# Design review: a minibinder for a hemerythrin-like protein

The target is a bacterial hemerythrin-like domain-containing protein.

Target sequence: MDTISRFLRADHHACDAAFGATEAAAAAGRWEIAAARFTGFRDDLERHLGREERILFPRFEARTGQCTGPTQVMRAEHEQMRTLVSLLERMVQARRREAFLNHADTLFTLIQQHNLKEEQVLHPTADQVLEDERITLLASMQQFPEHGSAAVAAGGQ

Starting binder: SDDDDDERVERDYRRVLPLALEVRRLLRAGTLTGEQLLEFYLAILAINPEFARLFRPFYYAFDPGASQAATEEALAAFMRAMRGRVR

Predicted complex (target, then binder):
């Protein structure tokens, strides 16, 4: 039986693979491939962040009564990721290999530090405190639209 | 220059190799944790960013569900890739 933790760890792994493929293309100077792969990574990351921000975190906050605890920290780190993603996007478009790779090192580090905190503490806690909502939450996250679809573009409207 | 770069890469290799061997020891003992893995990555990054990027396939292969043999091969591949940069 799948859990919130296992689902989101798989999500983390998929995002990691997409980012690695982008970096490999940029390091090789294959800029058309790098740009296409970066778009895929950005969309995968935004879908993952959306799953947490729009589905998981609100239910966790409502269940625990904590809106200024661990989910506030996670939301802040998500915004740091978005800032770095925007910078990397410009570096890919400008074909700036060394700048891209240096900022990619920073984003990789931020993501891995962030993912460890989620995987070691937040997601296992969610497994316990949201067990009665597990099936509903997994279904909602599985159905969460890819970034850029009409359903997502209106802020969930 | 090229000669200065070659000497720097060899020095960096000699600094990273003990870290890679310690990762291998912990991996074979079954005691390598995710926190330790990240700390090793950051130590490699501080020495040589290109070696840290070569380490990433092993980083991604280290997963509780992955086979021990596949994970050890990914680490061996990292070590071979580093040695290939020394020239």
């Amino acid at each position: 039986m799948d859990t919130i933790s296992r689902f989101l760890r798989a999500d983390h792994h998929a995002c990691d693979a997409a980012f690695g493929a982008t970096e490999a293309a940029a390091a090789a100077g294959r800029w058309e491939i790098a740009a296409a792969r970066f778009t895929g990574f950005r969309d995968d990351l935004e879908r993952h962040l959306g799953r947490e921000e729009r589905i998981l975190f609100p239910r966790f906050e409502a269940r625990t009564g904590q809106c200024t605890g661990p989910t506030q920290v996670m939301r802040a780190e998500h915004e740091q990721m978005r800032t770095l993603v925007s910078l990397l996007e410009r570096m890919v478009q400008a074909r700036r290999r060394e700048a891209f790779l240096n900022h990619a090192d920073t984003l990789f580090t931020l993501i891995q530090q962030h993912n460890l905190k989620e995987e070691q503490v937040l997601h296992p806690t969610a497994d316990q405190v949201l067990e009665d909502e597990r099936i509903t939450l997994l279904a909602s996250m599985q159905q969460f639209p890819e970034h850029g679809s009409a359903a997502v573009a209106a802020g969930g409207q | 220059s090229d000669d200065d770069d070659d000497e720097r890469v060899e020095r960096d290799y000699r600094r990273v190799l003990p870290l890679a061997l310690e990762v291998r020891r912990l991996l074979r003992a079954g005691t390598l944790t995710g926190e330790q893995l990240l700390e090793f990555y950051l130590a490699i990054l501080a020495i040589n960013p290109e070696f840290a990027r070569l380490f990433r396939p092993f980083y991604y292969a280290f997963d509780p569900g992955a086979s021990q043999a596949a994970t050890e091969e990914a680490l061996a591949a990292f070590m071979r890739a580093m040695r290939g940069r020394v020239r």

All structures and outcomes here are computed rather than measured, and real binding may differ.

## Helix 3 and the target surface around D105 and F108

Step 1 is R53D+Y59R, and versus the starting design it is probably a far weaker binder. In the starting binder, R53 forms a salt bridge with target D105 and rests against L101, while Y59 lies against target F108 and Q112. The variant has no reliable pose. Placing an aspartate opposite D105 and removing an aromatic partner of F108 could each be responsible.

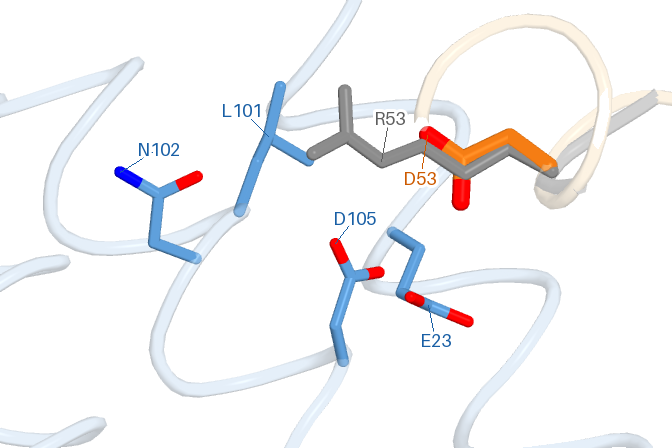
R53D overlaid on the earlier pose near target E23, L101, N102 and D105, with the old side chain gray, the new one orange and target residues blue. The close-ups each come from a single predicted structure, whose polar contacts are dashed; the text goes by what most predictions agree on, which may be fewer bonds.

For step 2, the model estimates that Y59N+Y60W diminishes binding. The binder's two tyrosines both touch target F108, with Y59 also reaching Q112 and Y60 reaching D16. No dependable pose emerges. Asparagine may cover too little of F108, or tryptophan may be too bulky, so the starting design remains the running best.

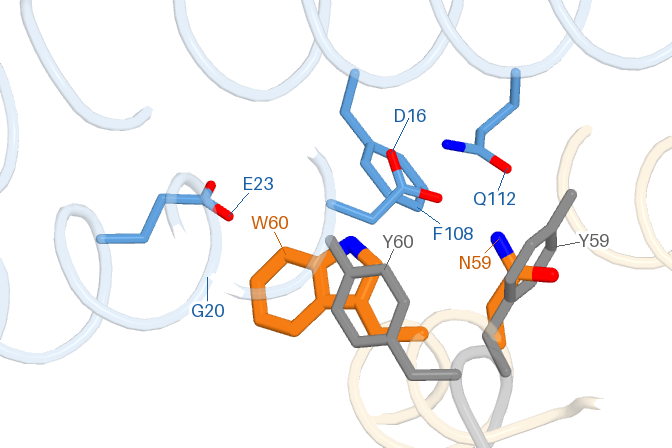
Y59N+Y60W with target D16, G20, E23, F108 and Q112.

Carrying R56K in step 3, the binder is predicted to bind far better than the running best, and this becomes the new one. Lysine does what arginine did, forming salt bridges with target E23 and D105 and lying against F108. These unchanged contacts do not explain the gain, though a compact charged tip may fit between the acids more easily.

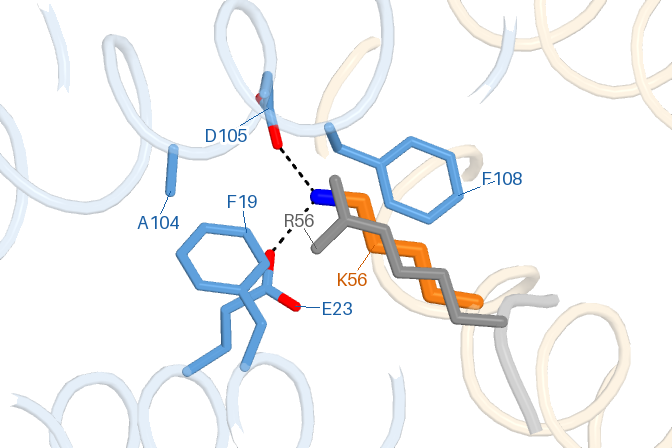
R56K with target F19, E23, A104, D105 and F108.

In step 4, introducing Y60K+P64Q sharply lowers predicted affinity. In the running best, Y60 sits against target D16, G20 and F108 and hydrogen bonds to E23, whereas P64 only grazes target R9. The model cannot place the variant with confidence. Losing the ring at 60 removes more contact, but either mutation could be the cause.

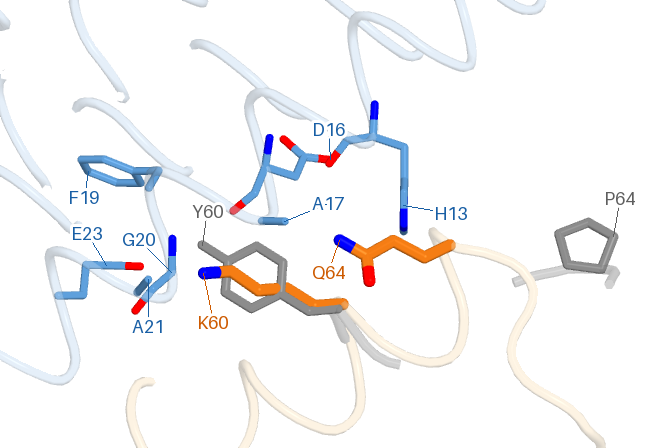
Y60K+P64Q superimposed on the earlier pose, near target H13, D16, G20 and E23.

Versus the running best, the R53L+P64Q variant of step 5 is probably much weaker. Binder R53 lies along target L101, hydrogen bonds to N102 and pairs with D105. Leucine could supply only the nonpolar part of that, and no reliable pose results. P64Q is shared with the previous step, so it also remains a suspect.

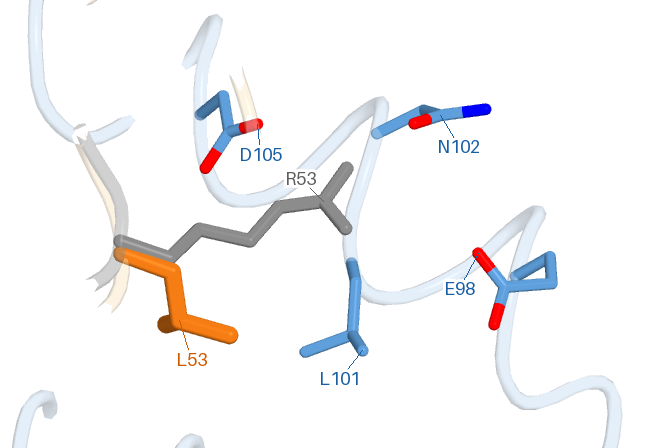
R53L overlaid on the earlier pose, with target E98, L101, N102 and D105.

## Helices 2 and 3 around target F108

For step 6, the model estimates that Y41R+K56Q greatly diminishes binding. Y41, on the binder's helix 2, and K56, on helix 3, both touch target F108. Glutamine cannot make the lysine's salt bridges to target E23 and D105, and arginine replaces a ring with a flexible, charged chain. Both may contribute to the lack of a settled pose.

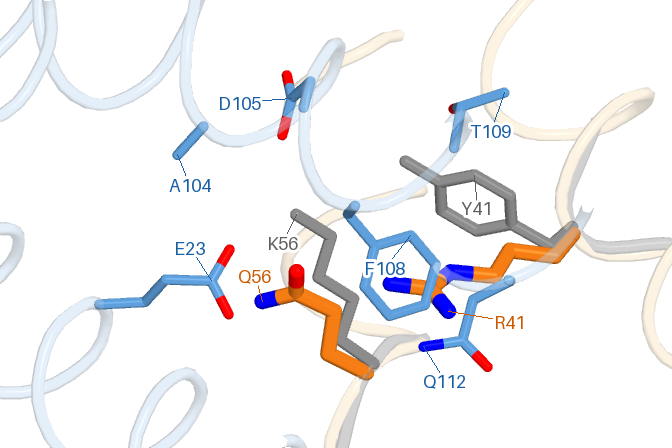
Y41R+K56Q superimposed on the earlier pose, near target E23, D105, F108 and Q112.

Carrying P49V+R53Y in step 7, the binder is expected to bind worse than the running best, and it docks differently. Binder P49 only brushes target D105, while V49 settles against F108 and Q112. Y53 hydrogen bonds to D105 and touches F108, but gives up the arginine's salt bridge and its contacts with L101 and N102. The new packing apparently does not compensate.

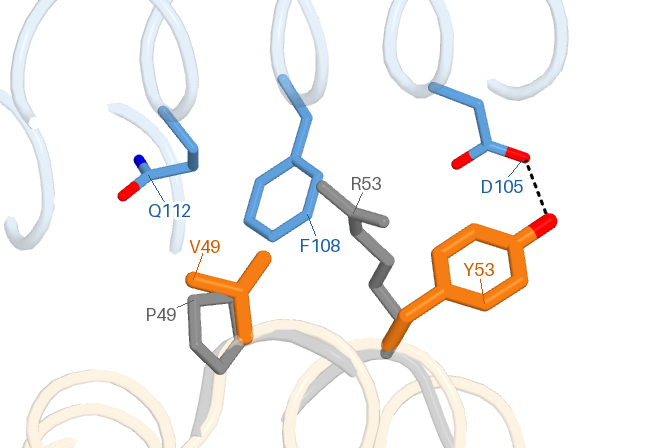
P49V+R53Y with target D105, F108 and Q112, the old binder overlaid on the new pose.

In step 8, introducing Y60R alone lowers predicted affinity by a large margin. The tyrosine sits against target D16, G20 and F108, and the arginine variant has no dependable pose. Those neighbors do not explain the drop, since D16 could welcome a positive charge. The running best still carries only R56K.

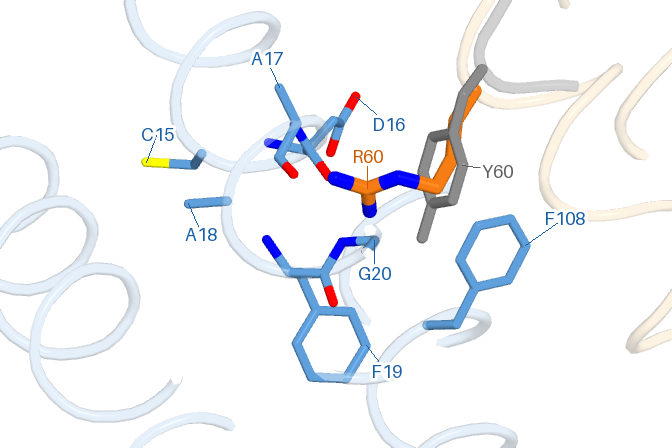
Y60R overlaid on the earlier pose, near target D16, F19, G20 and F108.

Versus the running best, the Y59F variant of step 9 is probably about as good a binder. Phenylalanine keeps the contacts with target F108 and Q112, and binder L42 comes to rest against target T109. The ring seems to matter more than the hydroxyl. With no clear gain, Y59 stays.

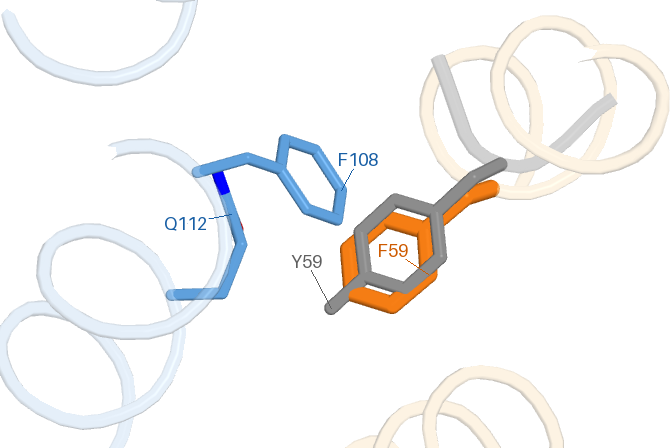
Y59F with target F108 and Q112.

## The rim toward target Q120, T109 and H13

For step 10, the model estimates that E35I diminishes binding, so it is dropped. Binder E35 only skims target L116 and Q120. Isoleucine presses against Q120, but elsewhere binder D63 loses a salt bridge to target R9. A branched, nonpolar side chain may suit this polar edge poorly, or may nudge the binder out of position.

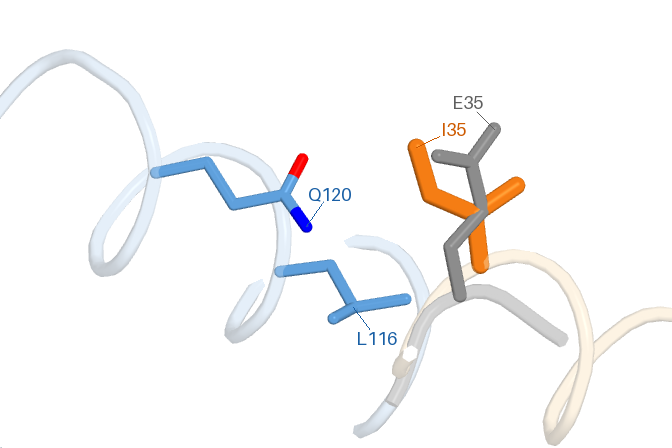
E35I with target L116 and Q120.

Carrying L42K+P64R in step 11, the binder is predicted to bind far better, and both mutations enter the running best. L42 hardly reaches target T109 and Q113, whereas K42 lies against T109. R64 meets target H13, where proline only grazed R9. Binder D63 gains a backbone hydrogen bond to R9, although it also comes close to the like charges of target D16 and E119. Added reach and positive charge plausibly suit this acidic face, but this step cannot divide the credit.

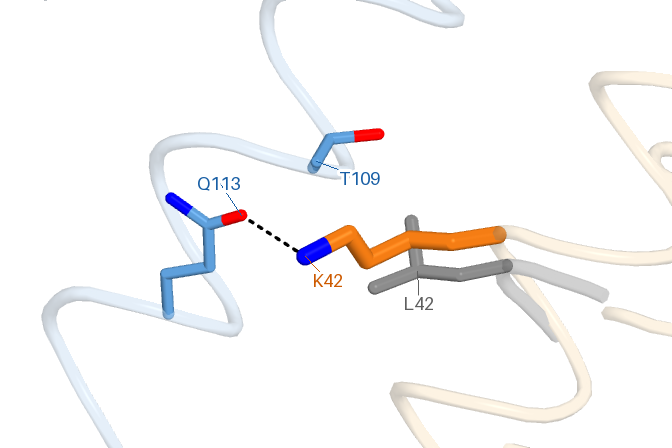
L42K with target T109 and Q113.

## Helix 3 and the target surface around D16

In step 12, introducing Y60R into the updated binder raises its predicted affinity, and it is carried forward. Arginine keeps the tyrosine's contacts with target D16 and F108 and adds salt bridges to D16 and E23. Binder D63 no longer crowds D16, though E35 loses its packing against target Q120 and E50 approaches the like-charged target E98. The same mutation fared badly in step 8, so its value depends on context. L42K+P64R may stabilize a pose in which arginine can reach both acids.

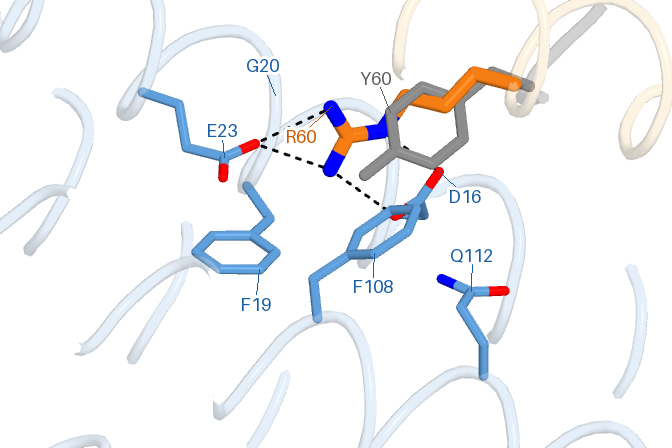
Y60R with target D16, F19, G20, E23, F108 and Q112.

Versus the running best, the A52G+A70E variant of step 13 is probably far weaker. Neither binder alanine has a lasting contact with the target, yet no reliable pose remains, so contacts offer no explanation. Glycine may loosen helix 3, or glutamate on helix 4 may disturb the fold.

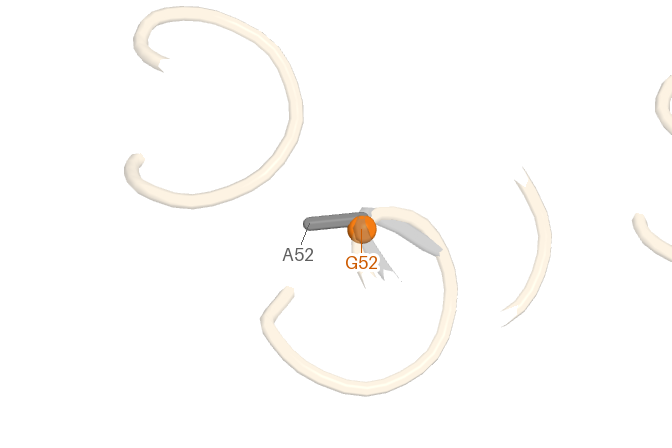
A52G overlaid on the earlier pose, with no target residue close enough to draw.

For step 14, the model estimates that Y59W diminishes binding. Tryptophan touches target F108 and Q112 as tyrosine does, but neighboring binder R60 loses its contact with F108. Since phenylalanine was tolerated, the likely problem is size, with the larger ring system crowding its neighbor.

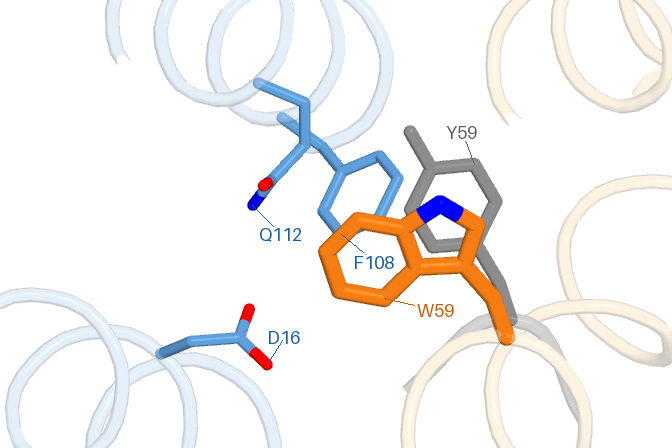
Y59W with target D16, F108 and Q112.

Carrying the reversion R64P in step 15, the binder is expected to bind much like the running best, which keeps R64. Arginine lies against target H13 and A17 and pairs with D16, while proline just brushes R9. Binder D63 loses a backbone hydrogen bond to H13, and R60 gains a hydrogen bond to the D16 backbone. R64 therefore looks dispensable here. This variant differs from that of step 8 only by L42K, which points to K42 as what makes R60 workable.

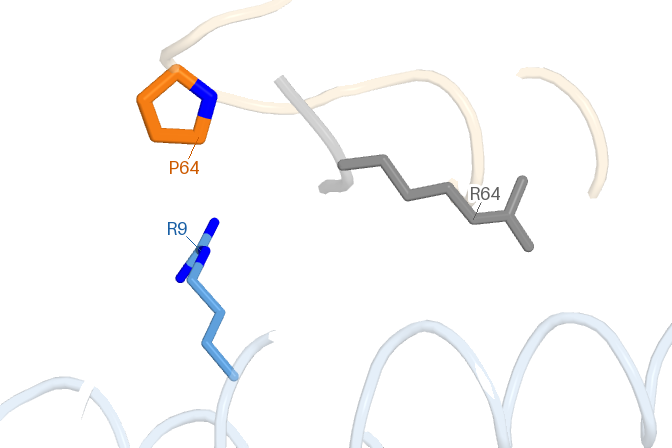
R64P with target R9, the old binder overlaid on the new pose.

## Polar contacts at target Q120, E23 and D105

In step 16, introducing E35K leaves predicted affinity about the same, and E35 stays. The glutamate now hydrogen bonds to target Q120, whereas lysine only skims L116. Elsewhere, binder R60 gains a hydrogen bond to the backbone of target D16, and E50 no longer sits close to target E98. Position 35 seems to accept either charge on a long, flexible side chain.

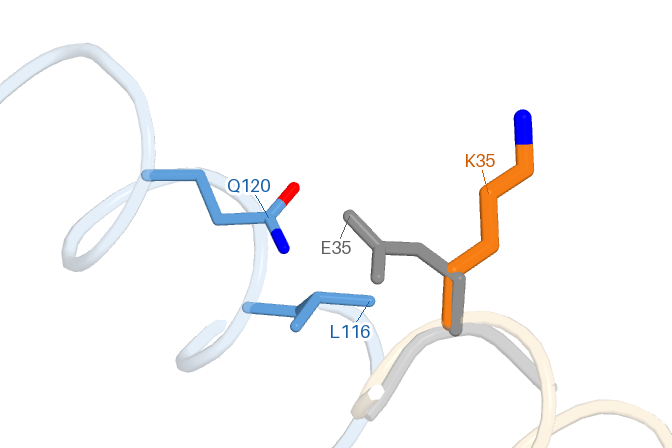
E35K with target L116 and Q120.

Versus the running best, the K56H variant of step 17 is probably a much weaker binder, and it has no dependable pose. Lysine links target E23 and D105 while lying against F108. Histidine is shorter, more rigid and mostly uncharged at neutral pH, so it is unlikely to hold both acids.

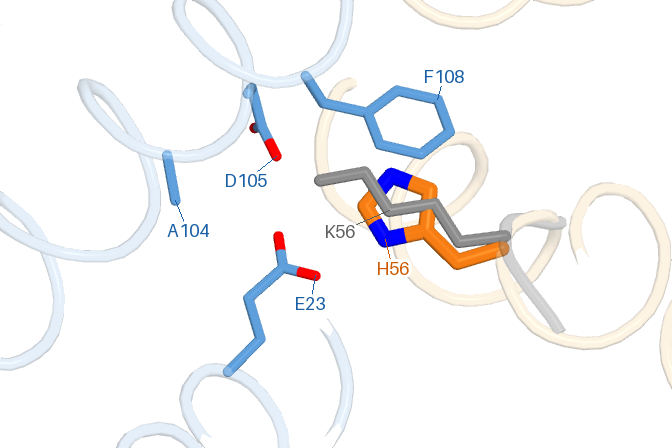
K56H superimposed on the earlier pose, with target E23, A104, D105 and F108.

For step 18, the model estimates that Y41F+R53K greatly diminishes binding. Binder Y41 touches target F108, and R53 now pairs with both E98 and D105 while contacting L101 and N102. Although both mutations are conservative, the variant cannot be placed with confidence. Lysine may be unable to span the partners of arginine's broad guanidinium group, but the lost tyrosine hydroxyl could also matter.

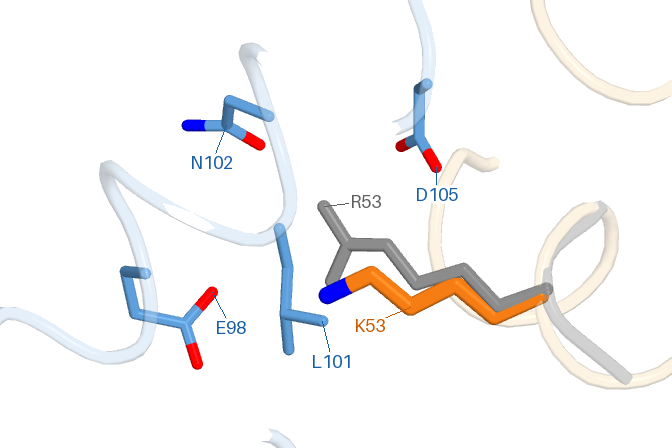
R53K overlaid on the earlier pose, with target E98, L101, N102 and D105.

## The interface as a whole

The best design overall comes from step 12 and carries L42K+R56K+Y60R+P64R. It has a confidently modelled interface and is predicted to bind far better than the starting design.

Final binder: SDDDDDERVERDYRRVLPLALEVRRLLRAGTLTGEQLLEFYKAILAINPEFARLFKPFYRAFDRGASQAATEEALAAFMRAMRGRVR

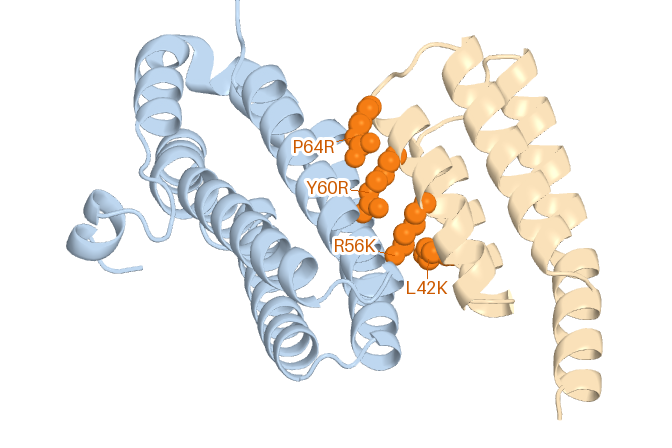
The final complex, with the target pale blue, the binder pale orange and side chains that differ from the start as orange spheres.

The predictions favor positive charges along binder helix 3, facing the target acids around F108. Position 56, between target E23 and D105, has the clearest preference, with lysine well ahead of both arginine and histidine. Arginine at 60 engages target D16 and E23, but is favored only with K42 present, against target T109. R53, facing target E98, N102 and D105, is worth keeping: every variant replacing it fares worse, though each carries a second mutation. The same caveat applies to Y41.

They also favor tyrosine or phenylalanine at 59, against target F108 and Q112. Binder L38, against target Q112, Q113 and L116, and L45, against D105, add packing but are untested. The rim is more permissive, accepting glutamate or lysine at 35 and arginine or proline at 64. The predictions argue against removing the charge at 56, tryptophan at 59, isoleucine at 35, and assuming that residues away from the target, such as A52 and A70, can be changed freely.